# A minibinder at the surface of lysozyme

The starting design was a helical minibinder of 64 residues that lay against lysozyme mainly through its third helix and the loop leading into it. All structures here were computed, and every effect on binding was a call made from a prediction of the interface, with nothing measured.

Lysozyme target: MMAKTILDVSRWQGNINWDAVKASGKIDGVMLKTVSTNRKLSKRKDGLYIDPTFERNYAECKRLGIPVGVYYYTYAVSHTSADAELALLKTALTGKTFELPICVDVEDNKLRKLGKQALTDLTAYALATIERWGFYALLYTGLNFGKTRLYMGGAALRKYDVWVAAYRDNKPTPAWSFGMWQYTSTASVPGITGNADLSHAYKDYAAIIAKKGLDRLREGA

Starting binder: MTRFERFKERLRERFGPLLEQIDEDAFFEELRQAETGRATLHVLERFLGPFADPAEVQRIKASA

Computed backbone of the complex, before any changes:
């Protein structure tokens, strides 16, 4: 199978011309930013917010039949803050379907406050929560961050699929497997002004998710 | 001059007055540590907040 091309976007891509993205034929799926933390941008006391472009971009992907998943950017260094992030994420996912994974983005400098085992365990907790909701959970991290800050091959994480970031021409070869590789953050994509992120996906996530019924919140979740 | 140093200079050119209002050393150290485009943009959001125009920052980054 040829690798599929996955675009990921947030408010940083501005107002996207989705008809042009679709017409280009270059994009096989899209991952959308959802939950993040910024006390200057959020209307909430805890600083959490949902990316303001999420709802529009989700609706456009559905309108055009573009496979769509999401990621959230974790700042959490405790179970309490992880639960707050996950609770808001759950509200963003409620009533929606996704053909691609639900991803935890683990890379923020704040996370370096935690020791490697503590961050590994908290990351596994978030991924397990997403799986319990009935989705395909995915871990995004940088190649170096993963090597130095997470026990990627350890018991807590080795069962979870990985989306690794490494901006280079050849496929990275860490000691752990990954299903998706973000290879650039400076791509030019028809329909998007400025830089965009592109990835190679080595699994047919949409087919896997459809077959296993992992496209929406499970009843009772 | 490195790509990161060019990026810093362009940020100072565009956001000089705002950079005077923040812990500039912490800002640039966090930018240096950022491994990915997302991490870089997240640092920019945290320090510069609602004053940052996403398209403008993307152009600054691309030109460095």
């Amino acid at each position: 199978m040829m690798a599929k091309t996955i675009l990921d976007v947030s408010r940083w891509q501005g107002n996207i011309n989705w008809d042009a993205v679709k017409a280009s034929g270059k994009i096989d799926g899209v991952m959308l930013k959802t939950v993040s933390t910024n006390r200057k941008l959020s209307k909430r006391k805890d600083g959490l917010y949902i990316d303001p472009t999420f709802e529009r971009n989700y609706a456009e992907c559905k309108r055009l039949g573009i496979p769509v998943g999401v990621y959230y950017y974790t700042y959490a260094v405790s179970h309490t803050s992880a639960d707050a992030e996950l609770a808001l994420l759950k509200t963003a996912l409620t009533g929606k379907t996704f053909e691609l994974p639900i991803c935890v983005d683990v890379e923020d400098n704040k996370l370096r406050k935690l020791g490697k085992q503590a961050l590994t365990d908290l990351t596994a907790y978030a991924l397990a929560t997403i799986e319990r909701w009935g989705f395909y959970a995915l871990l995004y991290t940088g190649l170096n961050f993963g090597k130095t800050r997470l026990y990627m091959g350890g018991a807590a994480l080795r069962k979870y699929d990985v989306w690794v970031a490494a901006y280079r021409d050849n496929k990275p070869t860490p000691a752990w497997s990954f299903g998706m590789w973000q290879y650039t953050s400076t791509a030019s994509v028809p329909g998007i002004t400025g830089n965009a992120d592109l990835s190679h996906a080595y699994k047919d996530y949409a087919a896997i998710i459809a077959k296993k019924g992992l496209d929406r919140l499970r009843e009772g979740a | 001059m490195t790509r990161f140093e060019r990026f810093k200079e362009r940020l100072r050119e565009r956001f000089g007055p705002l950079l005077e209002q923040i812990d500039e050393d912490a800002f640039f150290e966090e930018l240096r540590q950022a491994e990915t485009g997302r991490a870089t943009l997240h640092v920019l959001e945290r320090f510069l907040g609602p004053f940052a125009d996403p398209a403008e920052v993307q152009r600054i980054k691309a030109s460095a």

Early in helix 3, binder R38 formed salt bridges with target D8 and D105, among the rings of Y71, Y140 and W163. In the preceding loop, binder E35 hydrogen-bonded to the target backbone from L143 to F145. Farther along, binder H42 rested on target Y73 and Y75, while binder L41, E45 and P54 gathered around target W12.

Each candidate was built on the best design so far, the template. Mutations always refer to the binder.

## The rim and the surface around target W12

The first candidate, E9->R + F47->Y, changed two residues with no steady hold on the target. Predicted binding stayed put. Neither replacement made a lasting contact, which probably explains the indifference.

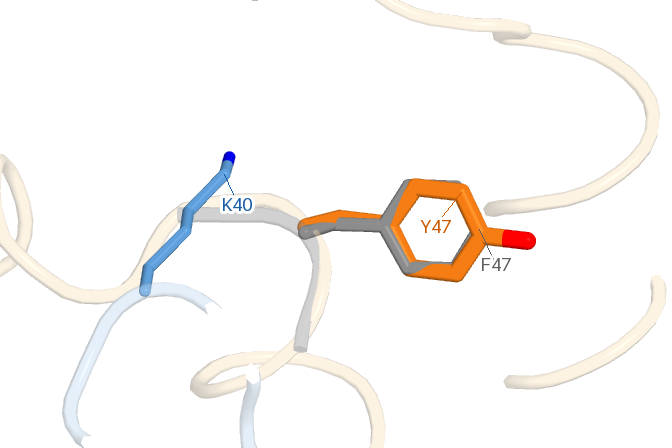
F47->Y near target K40, with the old side chain in gray, the new one in orange and the target in blue. These views use one predicted model apiece and draw its polar contacts as dashes; the text follows the consensus of the predictions, so the two can differ.

R46->F + Q58->W replaced an arginine that grazed target N38, K40 and Y75, and a glutamine that grazed target N195. The binder was predicted to bind equally well. The tryptophan lay against target S185 and N195, and binder P50 met target K40, but these contacts apparently added little.

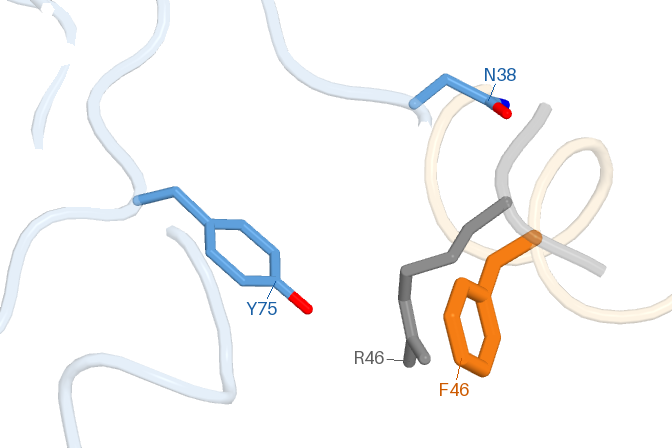
R46->F with target N38 and Y75.

P54->L + Q58->G removed the proline on target W12 and the glutamine near target N195. Against the template, it was a predicted tie. Leucine kept the contact with the indole, plausibly one nonpolar surface standing in for another, and the glycine backbone hydrogen-bonded to target N195.

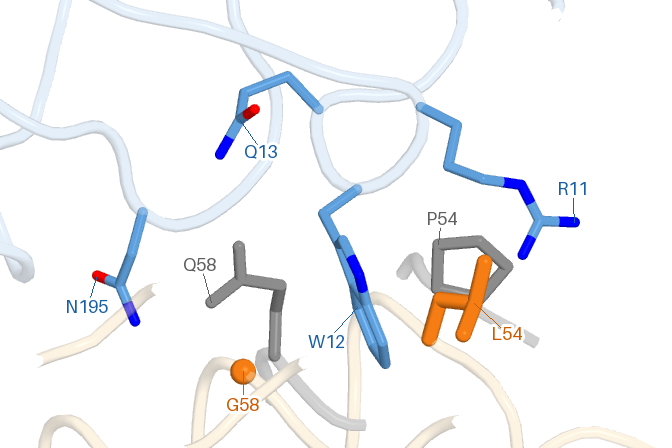
P54->L + Q58->G with target R11, W12, Q13 and N195.

L41->M + P50->I altered a leucine on target W12 and a proline that brushed target K40. With both in place, modelled binding was about the same as the template's. Methionine, similarly hydrophobic, still covered the tryptophan, while isoleucine gave up a contact that had been marginal anyway.

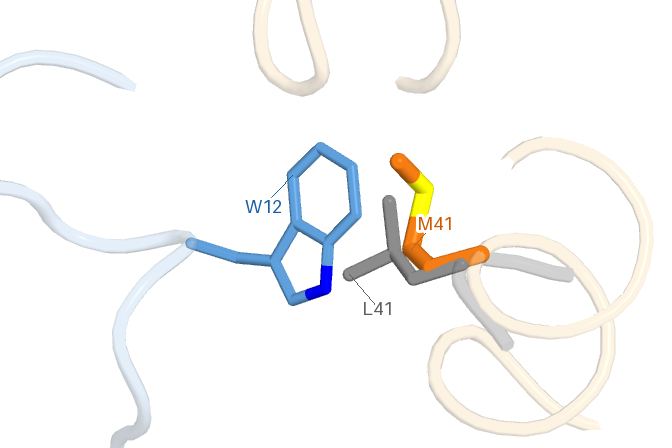
L41->M with target W12.

R46->N + Q58->L returned to the light contacts with target N38, K40, Y75 and N195. I read the prediction as a non-event for binding. Asparagine only skimmed target Y75 and leucine target N195, so neither seemed engaged enough to matter.

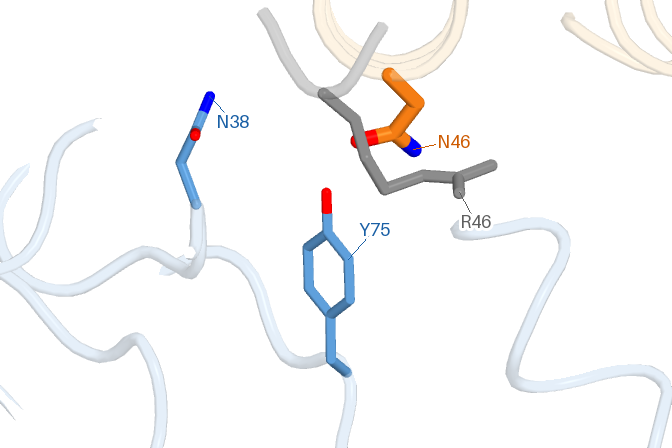
R46->N with target N38 and Y75.

A39->D + P54->Q changed an alanine lying against target E107 and the proline on target W12. Predicted binding fell sharply. The binder took a different pose, with the aspartate hydrogen-bonded to target W12 and the glutamine lacking a steady partner. I suspect repulsion between the aspartate and target E107, although the two mutations were not tested separately.

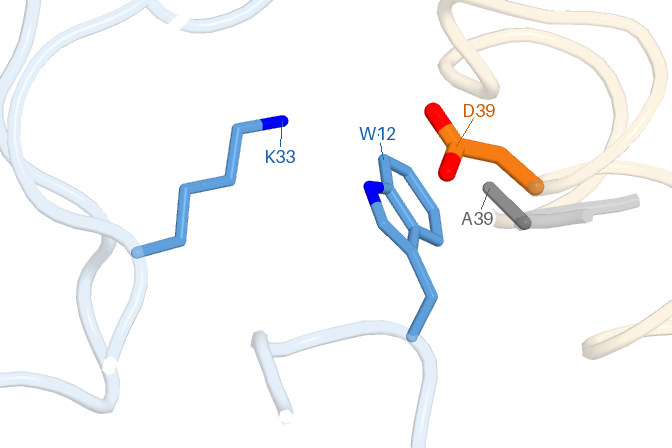
A39->D with target W12 and K33, the old binder superimposed on the new pose.

E45->R + P54->K replaced two residues on target W12, the glutamate also forming a salt bridge with target R11. This binder was expected to bind as well as the template. Both new side chains stayed on the tryptophan but brought positive charge near target R11. Hydrogen bonds from the lysine and binder Q58 to the target backbone may have offset that cost.

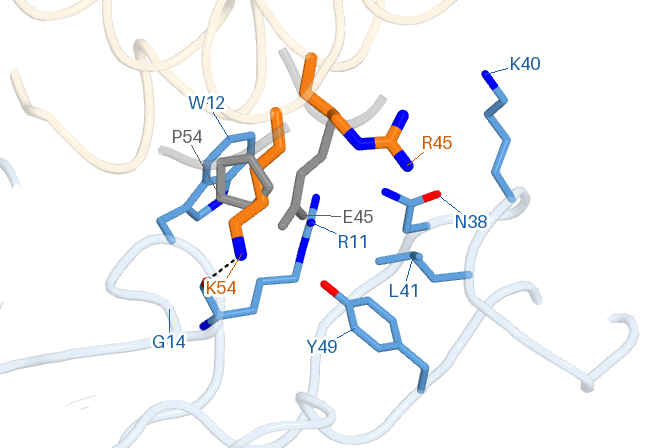
E45->R + P54->K with target residues including R11, W12 and N38.

E30->L + A52->Y changed a glutamate whose backbone hydrogen-bonded to target N109 and an alanine with no steady contact. Against the template, it lost on predicted binding. Leucine now leaned on target N109 without the hydrogen bond, tyrosine reached target W12, and binder A39 left target E107. The contacts alone did not clearly explain the loss.

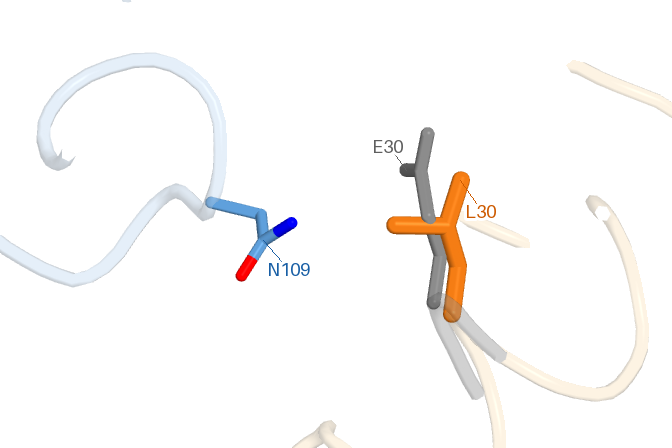
E30->L with target N109.

L44->F + P54->L changed a leucine with no regular partner and, again, the proline on target W12. With the pair in place, computed binding was about unchanged. Phenylalanine found no lasting contact, and leucine once more seemed an adequate substitute on the indole.

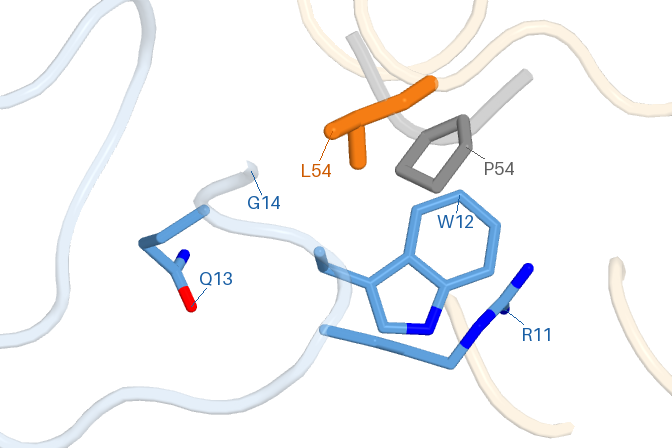
P54->L with target R11, W12, Q13 and G14.

D25->P + L41->Y, still made on the starting design, replaced an aspartate in helix 2 that had no steady contact and the leucine on target W12. Predicted affinity stood above the template's, and this candidate became the new template. Tyrosine stayed on the tryptophan, and binder Q58 gained contacts with the target's W12 backbone and G194, while binder E30 lost its hydrogen bond and A39 its packing. An aromatic partner may suit the indole, but the proline, though off the interface, could have contributed by shaping helix 2.

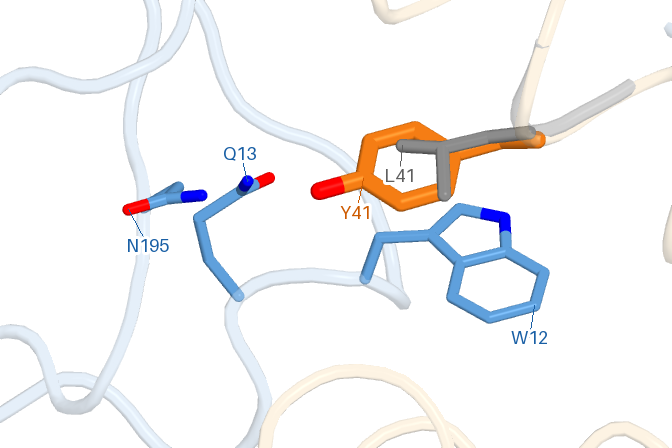
L41->Y with target W12, Q13 and N195.

## The acidic pocket

R38->K + Y41->K replaced the arginine bridging target D8 and D105 and the new tyrosine on target W12. As I saw the prediction, this was a loss for binding. Binder K38 paired with target D8 and D197, losing D105 and W163, while binder K41 lay on target W12 and also paired with D197. Binder Q58 lost its recent gains. The new salt bridges apparently could not make up for what was surrendered at one position or both.

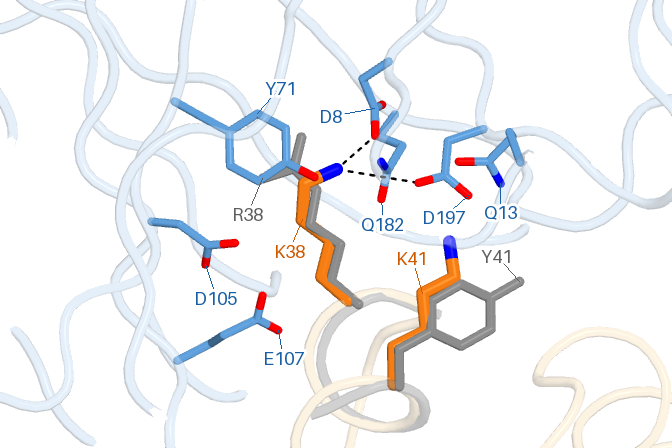
R38->K + Y41->K with target residues including D8, Q13, D105 and D197.

R38->H + K61->M changed the same pocket arginine and a lysine that only brushed target N195. Predicted binding went up, and both mutations entered the template. Histidine hydrogen-bonded to target D8, Y71, D105 and D197 and nestled against Y71, Y73 and Y140. Binder Y41 also gained a hydrogen bond to target Q13. Methionine remained peripheral, so the fit of a compact polar ring among acids and tyrosines is the likelier explanation, though it was not isolated.

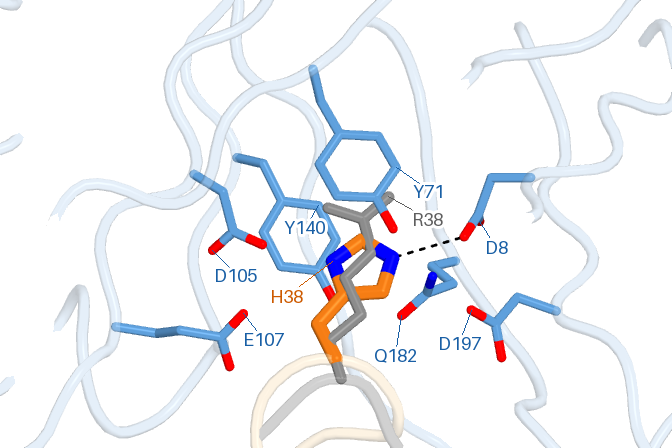
R38->H with target residues including D8, Y71, D105, Y140 and D197.

## The flanks of the pocket

G37->S + A62->R enlarged a glycine whose backbone hydrogen-bonded to target Y167 and an alanine just reaching target N195. The binder was predicted to bind better, and it became the template. Serine kept the backbone bond and added a hydrogen bond to target D197. Arginine stretched along target G194 and N195 and bonded to the backbone of T193. Either or both may have helped by reaching polar groups that the small residues left unused.

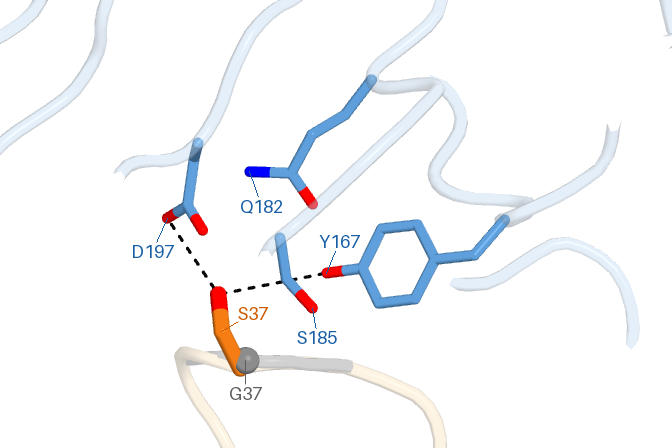
G37->S with target Y167, Q182, S185 and D197.

H42->E + D53->T replaced a histidine that sat on target Y73 and Y75 and hydrogen-bonded to D108, along with a loop aspartate lacking steady contacts. The prediction was a tie with the template, which was kept. Glutamate stayed on both tyrosines, formed a salt bridge with target K33 and hydrogen-bonded to S36 and Y75; threonine merely grazed target W12. Hydrogen bonds lost elsewhere, including that from binder H38 to target D197, may have cancelled the gains.

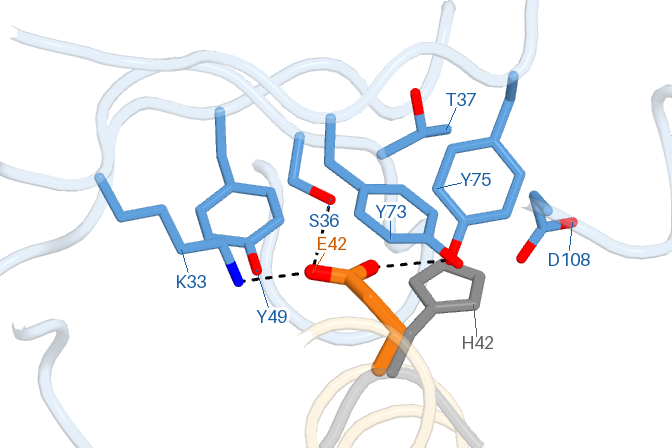
H42->E with target residues including K33, S36, Y73, Y75 and D108.

E30->K + R62->Q changed a glutamate by now only skimming target N109 and the arginine on the target's T193 to N195 loop. With these in place, modelled binding was about the same, and the template stood. Lysine remained marginal, while glutamine lay on target G194 and hydrogen-bonded to N195, suggesting that this loop did not require a positive charge.

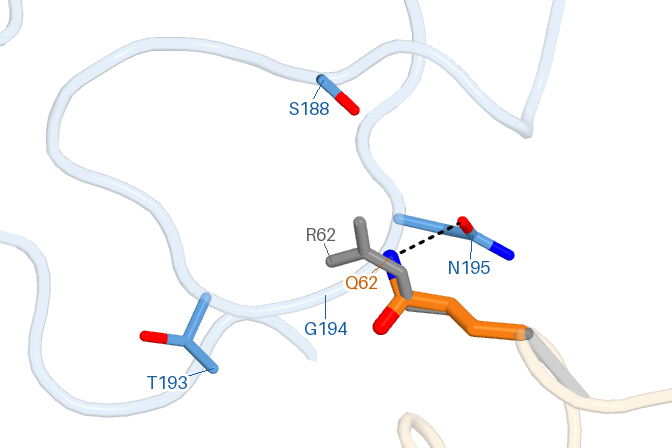
R62->Q with target S188, T193, G194 and N195.

## The whole interface

The best design carried D25->P + G37->S + R38->H + L41->Y + K61->M + A62->R. It was predicted to bind far better than the start, with a confidently modelled interface.

Final binder: MTRFERFKERLRERFGPLLEQIDEPAFFEELRQAETSHATYHVLERFLGPFADPAEVQRIMRSA

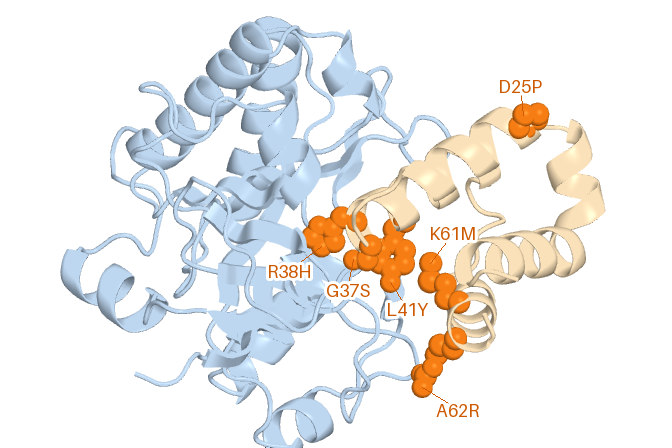
The final complex, with lysozyme in pale blue, the binder in pale orange and side chains that differ from the start as orange spheres.

The predictions favored a binder that filled the target's acidic, tyrosine-lined pocket with hydrogen-bonding groups: histidine at binder position 38 and serine at 37. Binder E35 and T36 held the neighboring target backbone and E107, though neither was varied. Around target W12, the preferred design had tyrosine at binder position 41, backed by L44, E45, A52, P54 and V57. On the target's T193 to N195 loop, a long polar side chain at binder position 62, arginine or glutamine, served alongside binder Q58. Binder position 42 accepted histidine or glutamate against the target's tyrosines, and 54 accepted proline, leucine or lysine.

The predictions most disfavored aspartate at binder position 39, beside target E107, combined with glutamine at binder position 54. They also went against lysines at 38 and 41, and leucine at 30 with tyrosine at 52. Because mutations came in pairs, each single-residue preference remains an inference.